Antibody replacements against a Paracoccaceae antitoxin domain

The binder covers a surface of short helices and connecting loops, where basic side chains lie beside exposed aromatic and aliphatic ones. This surface belongs to an antitoxin Xre/MbcA/ParS-like toxin-binding domain-containing protein from Paracoccaceae, and the binder is an antibody Fv. Nothing here is measured: all structures and effects on binding are computed predictions.

Target sequence: MDQLIAEIEVYTAARGISPQNLLRKVINAPWGQWQKWKDGTSSPTMIIADKLRDFMVANPAVETPEDAT

Starting heavy (VH) and light (VL) chains: VH: EVQLVESGAEVKKPGASVKVSCKASGYTFTDFGIHWVRQAPGQRLEWMGWINPYNIVTKYSQKFQDRVTITRDTSASTAYMELSSLRSEDTAIYYCARDGDDHDSDDNILDRDTIYYWGQGTLVTVSS VL: QSALTQPASVSGSPGQSITISCTGTSSLFGKRYQISWFQQHPGKAPKLMLYDVSKRPSGVSSRFSGSKSGNTASLTISGLQAEDEADYYCSSSRRGVGSVFGGGTKLTVL

Predicted starting complex, target first:
């Protein structure tokens, strides 16, 4: 759980989006879902966590020389 | 309803600074980035910079990077743009604008940044 | 580094269709760049009319359509109406890089 939260925060910072926007894009999460995970009042299923990790692997936040301009 | 309400018009002298506020409502402030765009009278729109309010990462136009600072206050749901060392050519309307929702894209390319909702604009007049 | 080039003005009569072009570099028209169109009436903030080349925000009339071919985007307004008289700006945006606006096109409805 805490590892997934950290992974999402690193990824979204590099992509310039919020964690909530990633959740909305990948799993159609309702608004406020990210805060509930951060607060510990809900947690993703293993299937949902895998879906998010699979998305981040397939769509890496890569810093390349061409992207810096 | 998403709303961005900017602070009132300002009159400044050359060499001064101005700080324009942009209060957001109708959504979770930290969920979307905020752009700052200006428009001098009769001129084109000119992008100044952007902030991610979640983590305070900023990007600035090369033209303004030495004089502009973009900040935010999450407790007030407000972004700020401060422009220093004002000159007469800085006379313009300054707009804040919010990012669009990436959920609305049909693909997985997250790099596309939509400038979606706009504030009403703040006139800053710089005159001696 | 690159401006987006638009015609300075375009005119049409009520009921006609008009097209406004926006031409830039291959980088500004790359896959990772957002192509958008904005309408601006005098004294008003810009209004997003199209994003992702051709998608309309909620509340924007289907009379507004968009396309892209090579490094040129096009905004087409069909069934031209008096309230369409405004300035129109294209833009190219990439998160983490920045945004560029075209010089604007004044549309006159005769």
């Amino acid at each position: 759980m805490d590892q997934l939260i950290a992974e999402i925060e690193v990824y979204t910072a590099a992509r310039g989006i919020s964690p909530q926007n990633l959740l909305r894009k990948v799993i159609n999460a309702p608004w406020g879902q990210w805060q509930k995970w951060k607060d510990g009042t809900s947690s993703p299923t293993m299937i949902i966590a895998d879906k998010l990790r699979d998305f981040m692997v397939a769509n890496p936040a890569v810093e390349t020389p061409e992207d810096a301009t | 309803e998403v709303q961005l309400v900017e602070s009132g018009a300002e009159v400044k002298k050359p060499g001064a600074s101005v700080k324009v506020s942009c209060k957001a409502s109708g959504y979770t402030f930290t969920d979307f980035g905020i752009h700052w765009v200006r428009q001098a009278p009769g001129q084109r729109l000119e992008w100044m910079g952007w902030i991610n309010p979640y983590n305070i990462v900023t990007k600035y136009s090369q033209k303004f990077q030495d004089r502009v600072t973009i900040t935010r206050d999450t407790s007030a749901s407000t972004a700020y743009m401060e422009l220093s060392s004002l000159r007469s050519e800085d006379t313009a309307i300054y707009y804040c604008a919010r990012d669009g929702d990436d959920h609305d894209s049909d693909d997985n390319i997250l790099d596309r940044d939509t400038i979606y909702y706009w504030g009403q604009g703040t006139l800053v007049t710089v005159s001696s | 580094q690159s401006a987006l080039t638009q015609p300075a003005s375009v005119s049409g009569s009520p009921g006609q269709s008009i097209t406004i072009s926006c031409t830039g570099t291959s980088s500004l028209f790359g896959k990772r760049y957002q192509i958008s169109w904005f309408q601006q009436h005098p004294g008003k903030a810009p209004k997003l009319m199209l994003y992702d080349v051709s998608k309309r925000p909620s509340g924007v009339s289907s009379r507004f359509s968009g396309s892209k071919s090579g490094n040129t985007a096009s905004l087409t307004i069909s069934g031209l109406q008096a309230e369409d008289e405004a300035d129109y700006y294209c833009s190219s945006s990439r998160r983490g890089v920045g945004s560029v606006f075209g010089g604007g096109t004044k549309l006159t409805v005769l």

Numbering runs sequentially along each chain. Antibody residues are marked heavy or light, and their binding loops are called CDRs. Each round is compared with the reference, the best design up to that point, which is initially the starting Fv.

Round 1. The predicted outcome for heavy His103Phe and Asn108Leu, both in CDR-H3, is a wash. Heavy His103 rests against target Arg24 and hydrogen-bonds to Asn28, whereas phenylalanine cannot make that bond and lies against target Asn21. Heavy Leu108 keeps the contact with target Phe55. Elsewhere, heavy Asn52 gains a hydrogen bond to the target Ile17 backbone and heavy Asp101 loses its salt bridge to target Arg24. These changes may cancel, and the reference stands.

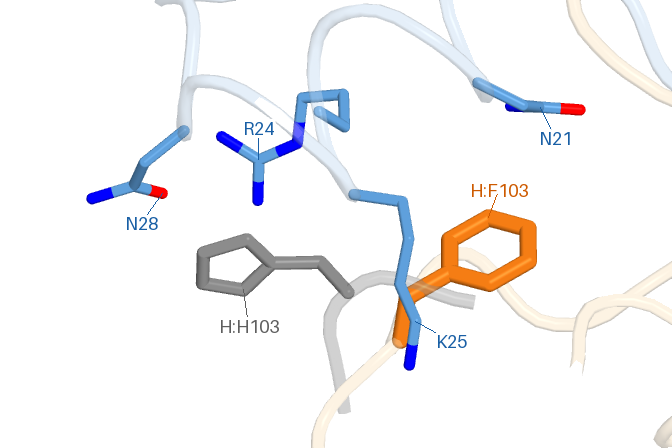
Heavy His103Phe near target Asn21, Arg24 and Asn28, with the old side chain gray, the new one orange and target residues blue. Here and below, any dashes link polar atoms that lie close in one sampled model; the description keeps to bonds found in a majority of the models.

Round 2. Heavy Asn55Tyr in CDR-H2, with Asp101Leu and Leu110Val in CDR-H3, is predicted to weaken binding. In the reference, heavy Asp101 pairs with target Arg24, Leu110 nestles against target Arg15, Lys25 and Phe55, and Asn55 grazes target Ala13. The variant cannot be placed reliably, but the lost charge and shorter valine are plausible costs.

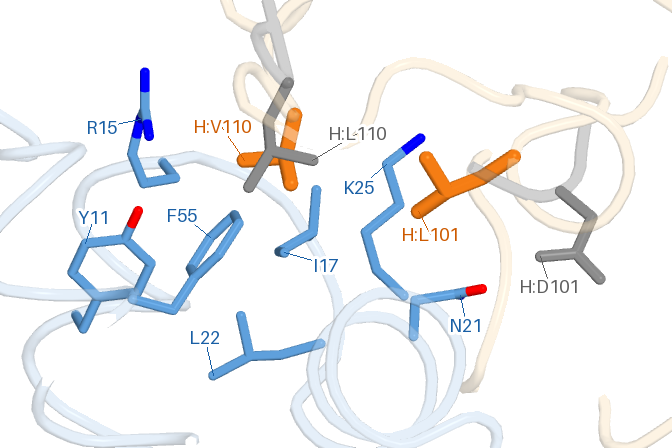
Heavy Leu110Val and Asp101Leu with target Arg15, Asn21, Lys25 and Phe55.

Round 3. Carrying heavy Tyr54Leu and light Arg95Asn, the binder is severely impaired in predicted binding. Heavy Tyr54, in CDR-H2, hydrogen-bonds to target Glu9 and Trp34 and leans on Pro19. Light Arg95, in CDR-L3, lies along target Arg15, Gly16 and Ile17. No dependable pose emerges, perhaps because leucine lacks the hydroxyl and asparagine the reach.

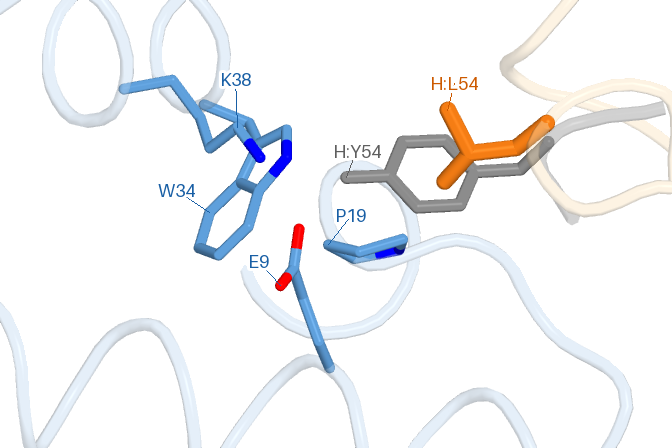
Heavy Tyr54Leu, laid onto the reference pose, with target Glu9, Pro19 and Trp34.

Round 4. Next come heavy Asn108His and light Arg94Lys, and predicted affinity worsens. Heavy Asn108 touches target Phe55, while light Arg94, in CDR-L3, has no lasting contact. The variant's placement is uncertain, and the contacts do not explain the loss.

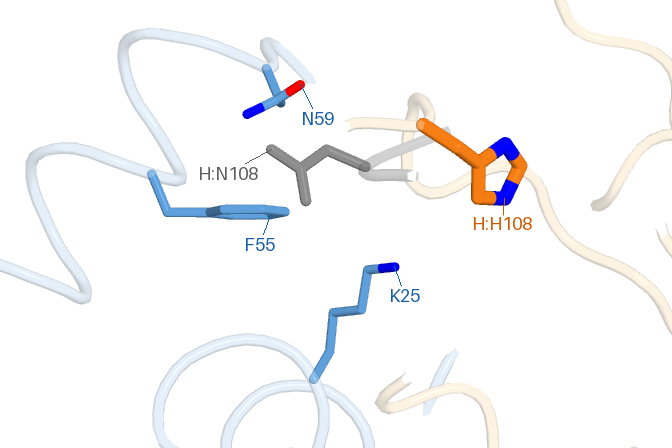
Heavy Asn108His near target Lys25, Phe55 and Asn59.

Round 5. With heavy Asn55Tyr, heavy Asp106Ser and light Arg32Gly, the binder is expected to grip the target less well. Heavy Asn55 and Asp106 only brush target Ala13 and Lys25, respectively, but light Arg32, in CDR-L1, forms a salt bridge with target Asp67. Glycine cannot supply that bridge, though without a trustworthy pose the cause stays open.

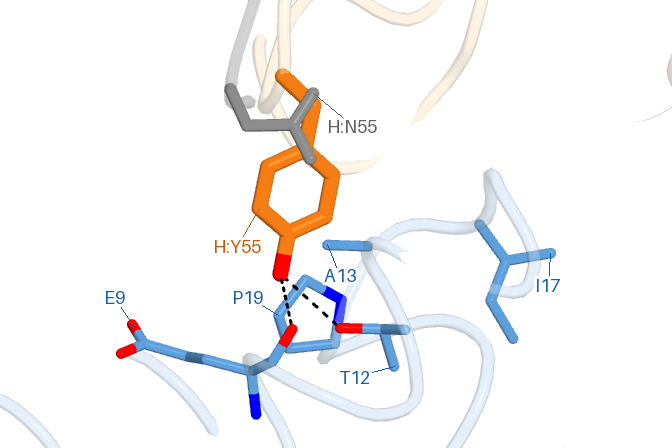
Heavy Asn55Tyr near target Glu9, Ala13 and Pro19.

Round 6. For heavy Phe32Leu and Asp101Gln, the computed outcome is a loss. Heavy Phe32, in CDR-H1, sits against target Asn21 and Trp31, and heavy Asp101 meets the same tryptophan while pairing with target Arg24. The variant finds no convincing pose. Removing both an aromatic ring and a negative charge may leave this patch poorly matched.

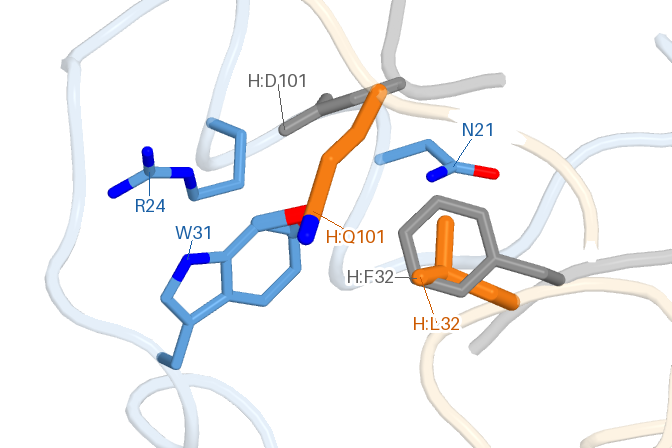
Heavy Asp101Gln and Phe32Leu with target Asn21, Arg24 and Trp31.

Round 7. Heavy Phe32Gln, together with Asp102Glu and Asp111Tyr in CDR-H3, greatly weakens predicted binding. Heavy Asp102 makes only glancing contacts, but the other replacements remove the ring beside target Trp31 and the carboxylate paired with target Arg15. Either could matter, and the variant is too poorly placed to tell.

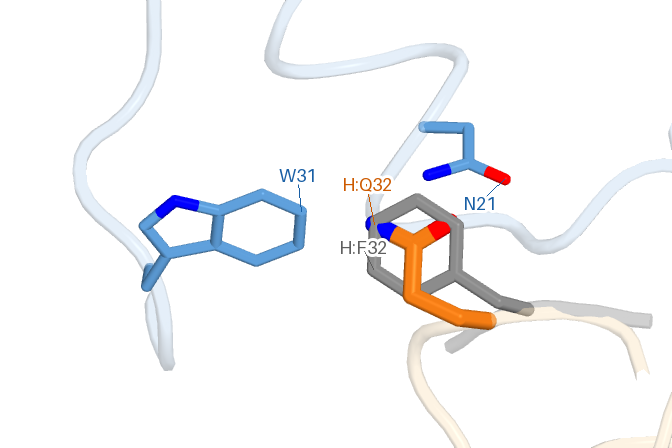
Heavy Phe32Gln beside target Asn21 and Trp31.

Round 8. Carrying heavy Asp107Gly and light Val97Pro, the binder is modelled as much poorer at binding. Heavy Asp107 makes a backbone hydrogen bond with target Lys25, and light Val97, in CDR-L3, makes no regular contact. No reliable pose results. Glycine loosens a backbone and proline constrains it, so altered loop shapes are a possible cause.

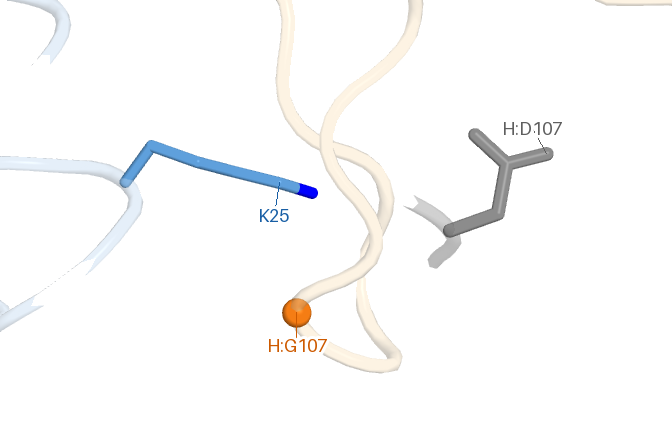
Heavy Asp107Gly, laid onto the reference pose, beside target Lys25.

Round 9. The replacements are heavy Asp31Tyr, Tyr54Phe and Leu110Gly, and predicted affinity falls. Heavy Asp31, in CDR-H1, makes backbone hydrogen bonds with target Ser18 and Asn21 and touches Gln20 and Trp31. Tyrosine adds bulk there, while heavy 54 loses its hydroxyl and heavy 110 its whole side chain. With the pose unresolved, any of these could be responsible.

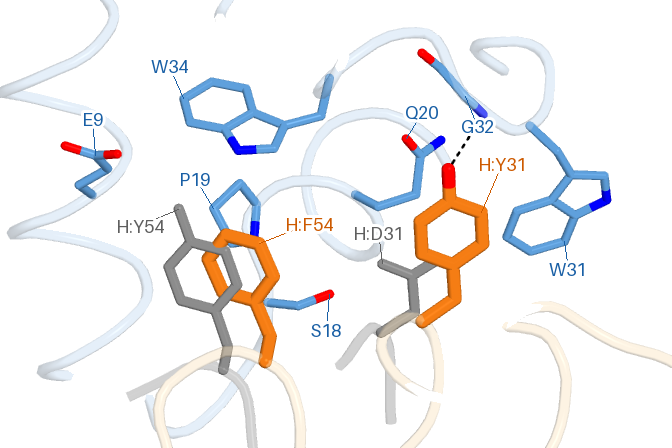
Heavy Asp31Tyr and Tyr54Phe with target Glu9, Ser18, Trp31 and Trp34.

Round 10. With heavy Asp99Glu, heavy Ile109Ser and light Gly96Met, the binder is predicted to grip far better. None of the original residues, in CDR-H3 and CDR-L3, holds a consistent contact. Now light Met96 lies against target Arg15 and Gly16, heavy Ser109 makes a backbone hydrogen bond with that arginine, and heavy Glu99 skims the glycine. Heavy Asn52 also bonds to the target Ile17 backbone, although heavy Asp107 releases target Lys25 and heavy Leu110 eases off target Arg15. Fuller coverage of this helix end and loop probably helps. All three replacements enter the reference.

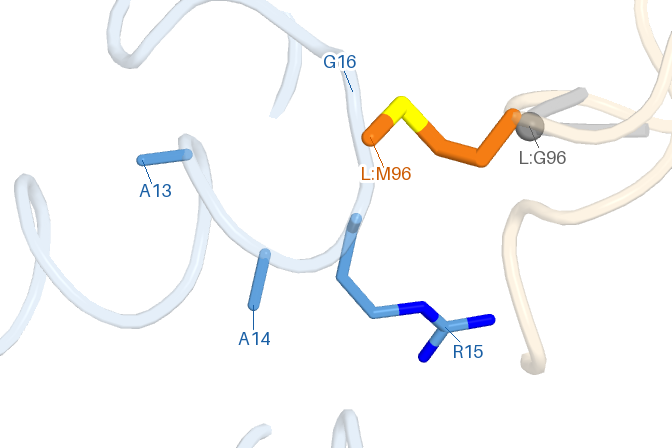
Light Gly96Met beside target Ala14, Arg15 and Gly16.

Round 11. The predicted result of heavy Thr30Lys, Tyr54Ala and Asp102Gln is a large loss. Heavy Thr30, in CDR-H1, is marginal to target Ser18, while heavy Asp102 now hydrogen-bonds to target Asn21. Alanine at heavy 54 removes the ring and hydroxyl that engage target Glu9, Pro19 and Trp34. That is a likely cost, although the variant has no secure pose.

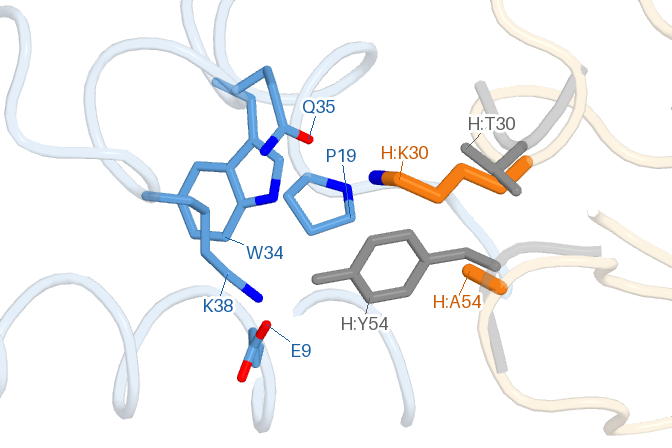
Heavy Tyr54Ala and Thr30Lys, laid onto the reference pose, with target Glu9, Pro19 and Trp34.

Round 12. Heavy His103Phe and Asn108Leu, the pair from round 1, strengthen predicted binding on this reference. Neither new side chain holds a stable contact, so their links to target Arg24, Asn28 and Phe55 lapse. The heavy Asp101 salt bridge goes too, as do the contacts of heavy Ser109 and light Arg95 with target Arg15. Instead, heavy Asp104 and Asp106 make backbone hydrogen bonds with target Lys25, and heavy Asp107 reaches target Asn59. The benefit may come from CDR-H3 resettling, and it appears to depend on the surrounding sequence. Both replacements are kept.

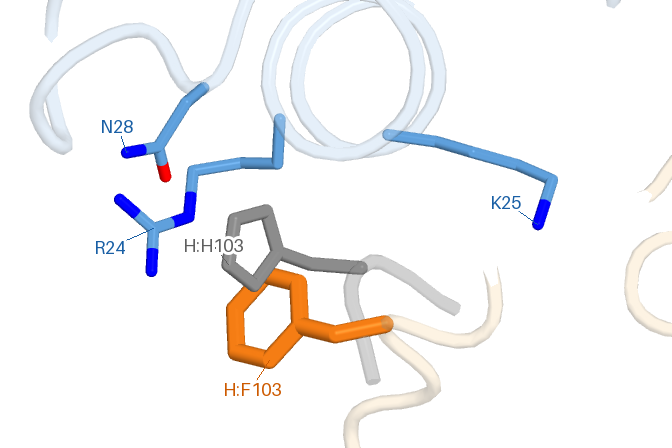
Heavy His103Phe near target Arg24, Lys25 and Asn28.

Round 13. Carrying heavy Tyr54Ala and Ser105Asp, the binder is impaired in computed binding. Alanine loses the hydrogen bonds to target Glu9 and Trp34 and scarcely reaches Pro19. Heavy 105, in CDR-H3, only brushes target Lys25 before and after, so the missing tyrosine is the likelier cause.

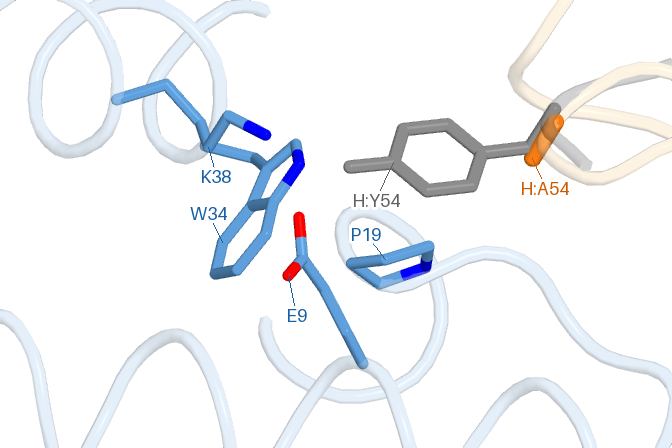
Heavy Tyr54Ala with target Glu9, Pro19 and Trp34.

Round 14. Heavy Asp104Asn, Asp106Asn and Leu110Pro go in together, and expected affinity declines. Both asparagines lose the backbone hydrogen bonds with target Lys25, perhaps because the neutralized loop is less drawn to lysine. Proline touches target Arg15 and Ile17 but gives up Lys25 and Phe55. Heavy Asn52 also loses its bond to the target backbone.

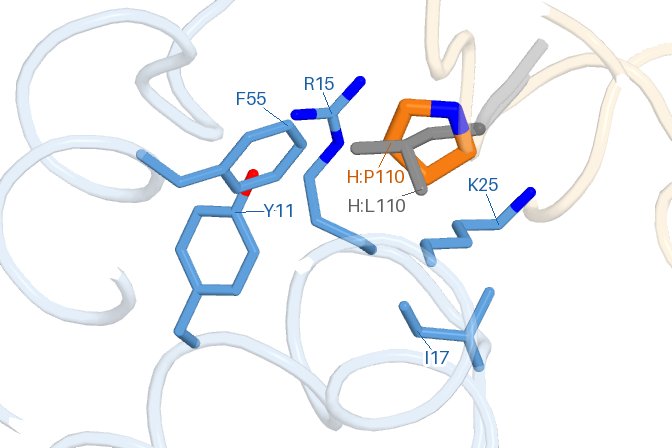
Heavy Leu110Pro among target Arg15, Ile17, Lys25 and Phe55.

Round 15. With heavy Glu99His and Asp104Tyr, the binder is modelled as gripping worse. Histidine grazes target Asn21 from a previously detached position, and tyrosine rests on target Lys25 in place of a backbone hydrogen bond. Heavy Asp102 and Asp107 gain salt bridges to target Arg24 and Lys25, respectively, but heavy Phe32 leaves target Asn21 and heavy Ser109 stops bonding to the lysine. New salt bridges alone do not ensure a predicted gain.

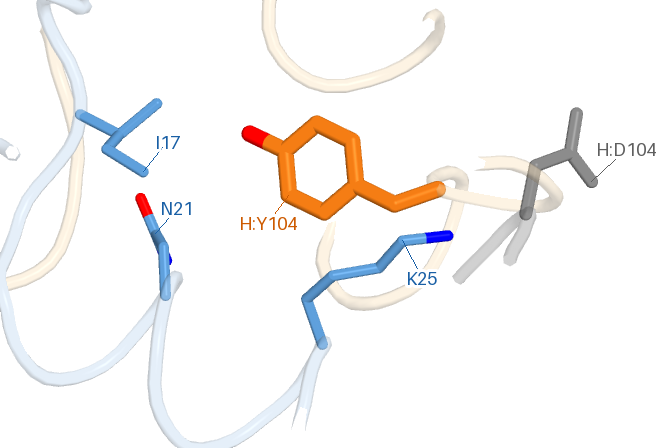
Heavy Asp104Tyr near target Ile17, Asn21 and Lys25.

Round 16. For heavy Phe32Gln and Tyr54Phe, the prediction is a loss. Glutamine hydrogen-bonds to target Asn21 but abandons Trp31. Phenylalanine stays on target Pro19 but cannot bond to Glu9 or Trp34, suggesting that the tyrosine hydroxyl matters. Light Arg94 also loses a salt bridge with target Glu63, and added CDR-H3 contacts with target Ile17 and Phe55 do not compensate.

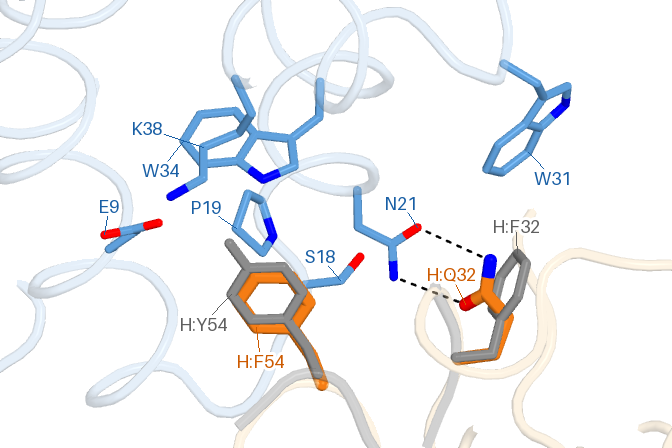
Heavy Tyr54Phe and Phe32Gln with target Glu9, Pro19, Asn21, Trp31 and Trp34.

Round 17. In CDR-H3, heavy Gly100Arg and Leu110Phe strengthen predicted binding. Phenylalanine keeps target Lys25 and Phe55 and trades Arg15 for Ile17 and Leu22, a largely nonpolar setting that suits a broad ring. Heavy Leu108 returns to target Phe55, heavy Phe32 leaves target Asn21, and the backbone bonds with target Lys25 pass from heavy Asp104 and Asp106 to Asp102 and Asp107. Heavy position 100 makes no persistent contact before or after, but the arginine could still shape the loop. Both replacements join the reference.

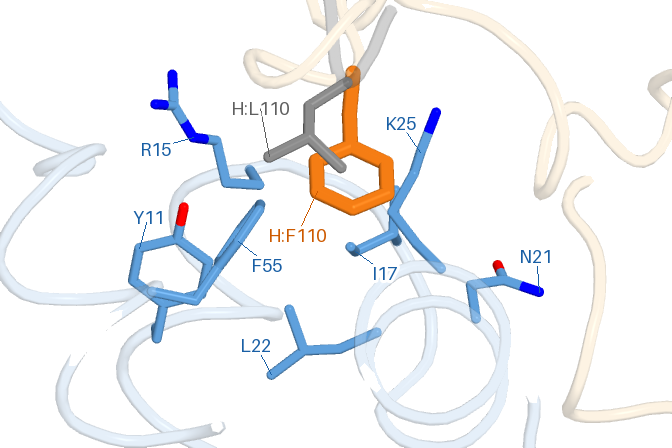
Heavy Leu110Phe among target Ile17, Leu22, Lys25 and Phe55.

Round 18. Carrying heavy Asp113Phe and light Arg32Gln, the binder is essentially unchanged in predicted binding. Heavy 113, in CDR-H3, stays clear of the target either way. Light Arg32 now pairs with target Glu63 but also sits near the positive Arg15. Glutamine removes both attraction and repulsion, which may offset each other. The reference is retained.

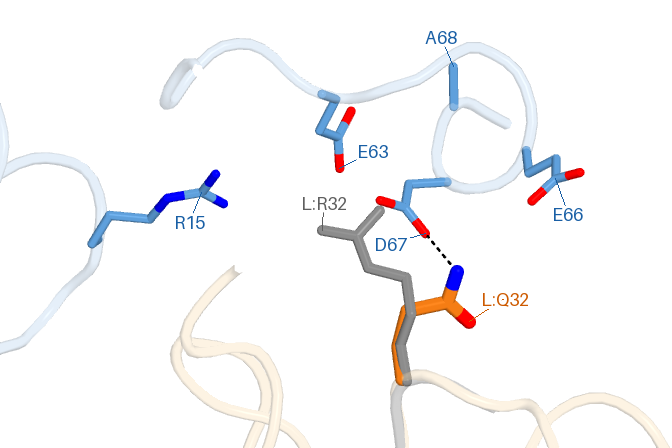
Light Arg32Gln near target Arg15, Glu63 and Asp67.

The best design is the reference from round 17, with a confidently modelled interface and far better predicted binding than the start. It carries heavy Asp99Glu, Gly100Arg, His103Phe, Asn108Leu, Ile109Ser and Leu110Phe, plus light Gly96Met.

Final sequences: VH: EVQLVESGAEVKKPGASVKVSCKASGYTFTDFGIHWVRQAPGQRLEWMGWINPYNIVTKYSQKFQDRVTITRDTSASTAYMELSSLRSEDTAIYYCARERDDFDSDDLSFDRDTIYYWGQGTLVTVSS VL: QSALTQPASVSGSPGQSITISCTGTSSLFGKRYQISWFQQHPGKAPKLMLYDVSKRPSGVSSRFSGSKSGNTASLTISGLQAEDEADYYCSSSRRMVGSVFGGGTKLTVL

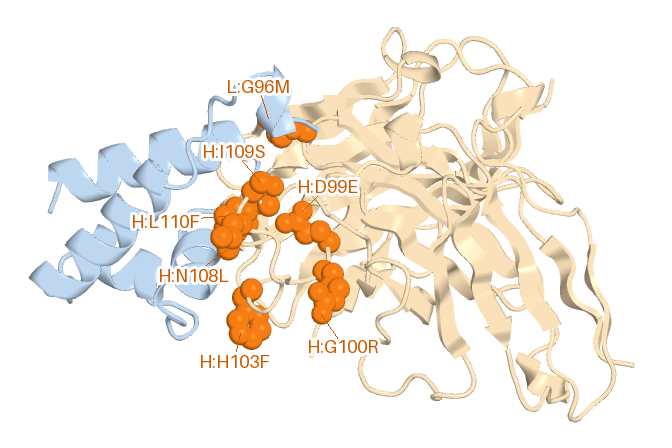
The whole final complex, with the target pale blue, the binder pale orange and side chains that differ from the start as orange spheres.

Because replacements always come in groups, individual preferences are inferences. The predictions favor tyrosine at heavy 54, with its hydroxyl toward target Glu9 and Trp34, and an aromatic ring at heavy 32 against target Trp31, beside heavy Asp31. They favor a large hydrophobic side chain at heavy 110 for target Ile17, Leu22 and Phe55, supported by heavy Leu108. Around target Arg15 to Ile17, they favor close coverage by light Arg95 and Met96 and heavy Trp50, with hydrogen bonds from heavy Asn52 and Ser109. Target Arg24 and Lys25 appear to suit an acidic CDR-H3 that offers backbone hydrogen bonds, with heavy Asp101 and Phe103 meeting the arginine in the final model. The predictions weigh against shrinking heavy 110, removing the heavy 54 hydroxyl or heavy 32 ring, and neutralizing the acidic stretch of CDR-H3.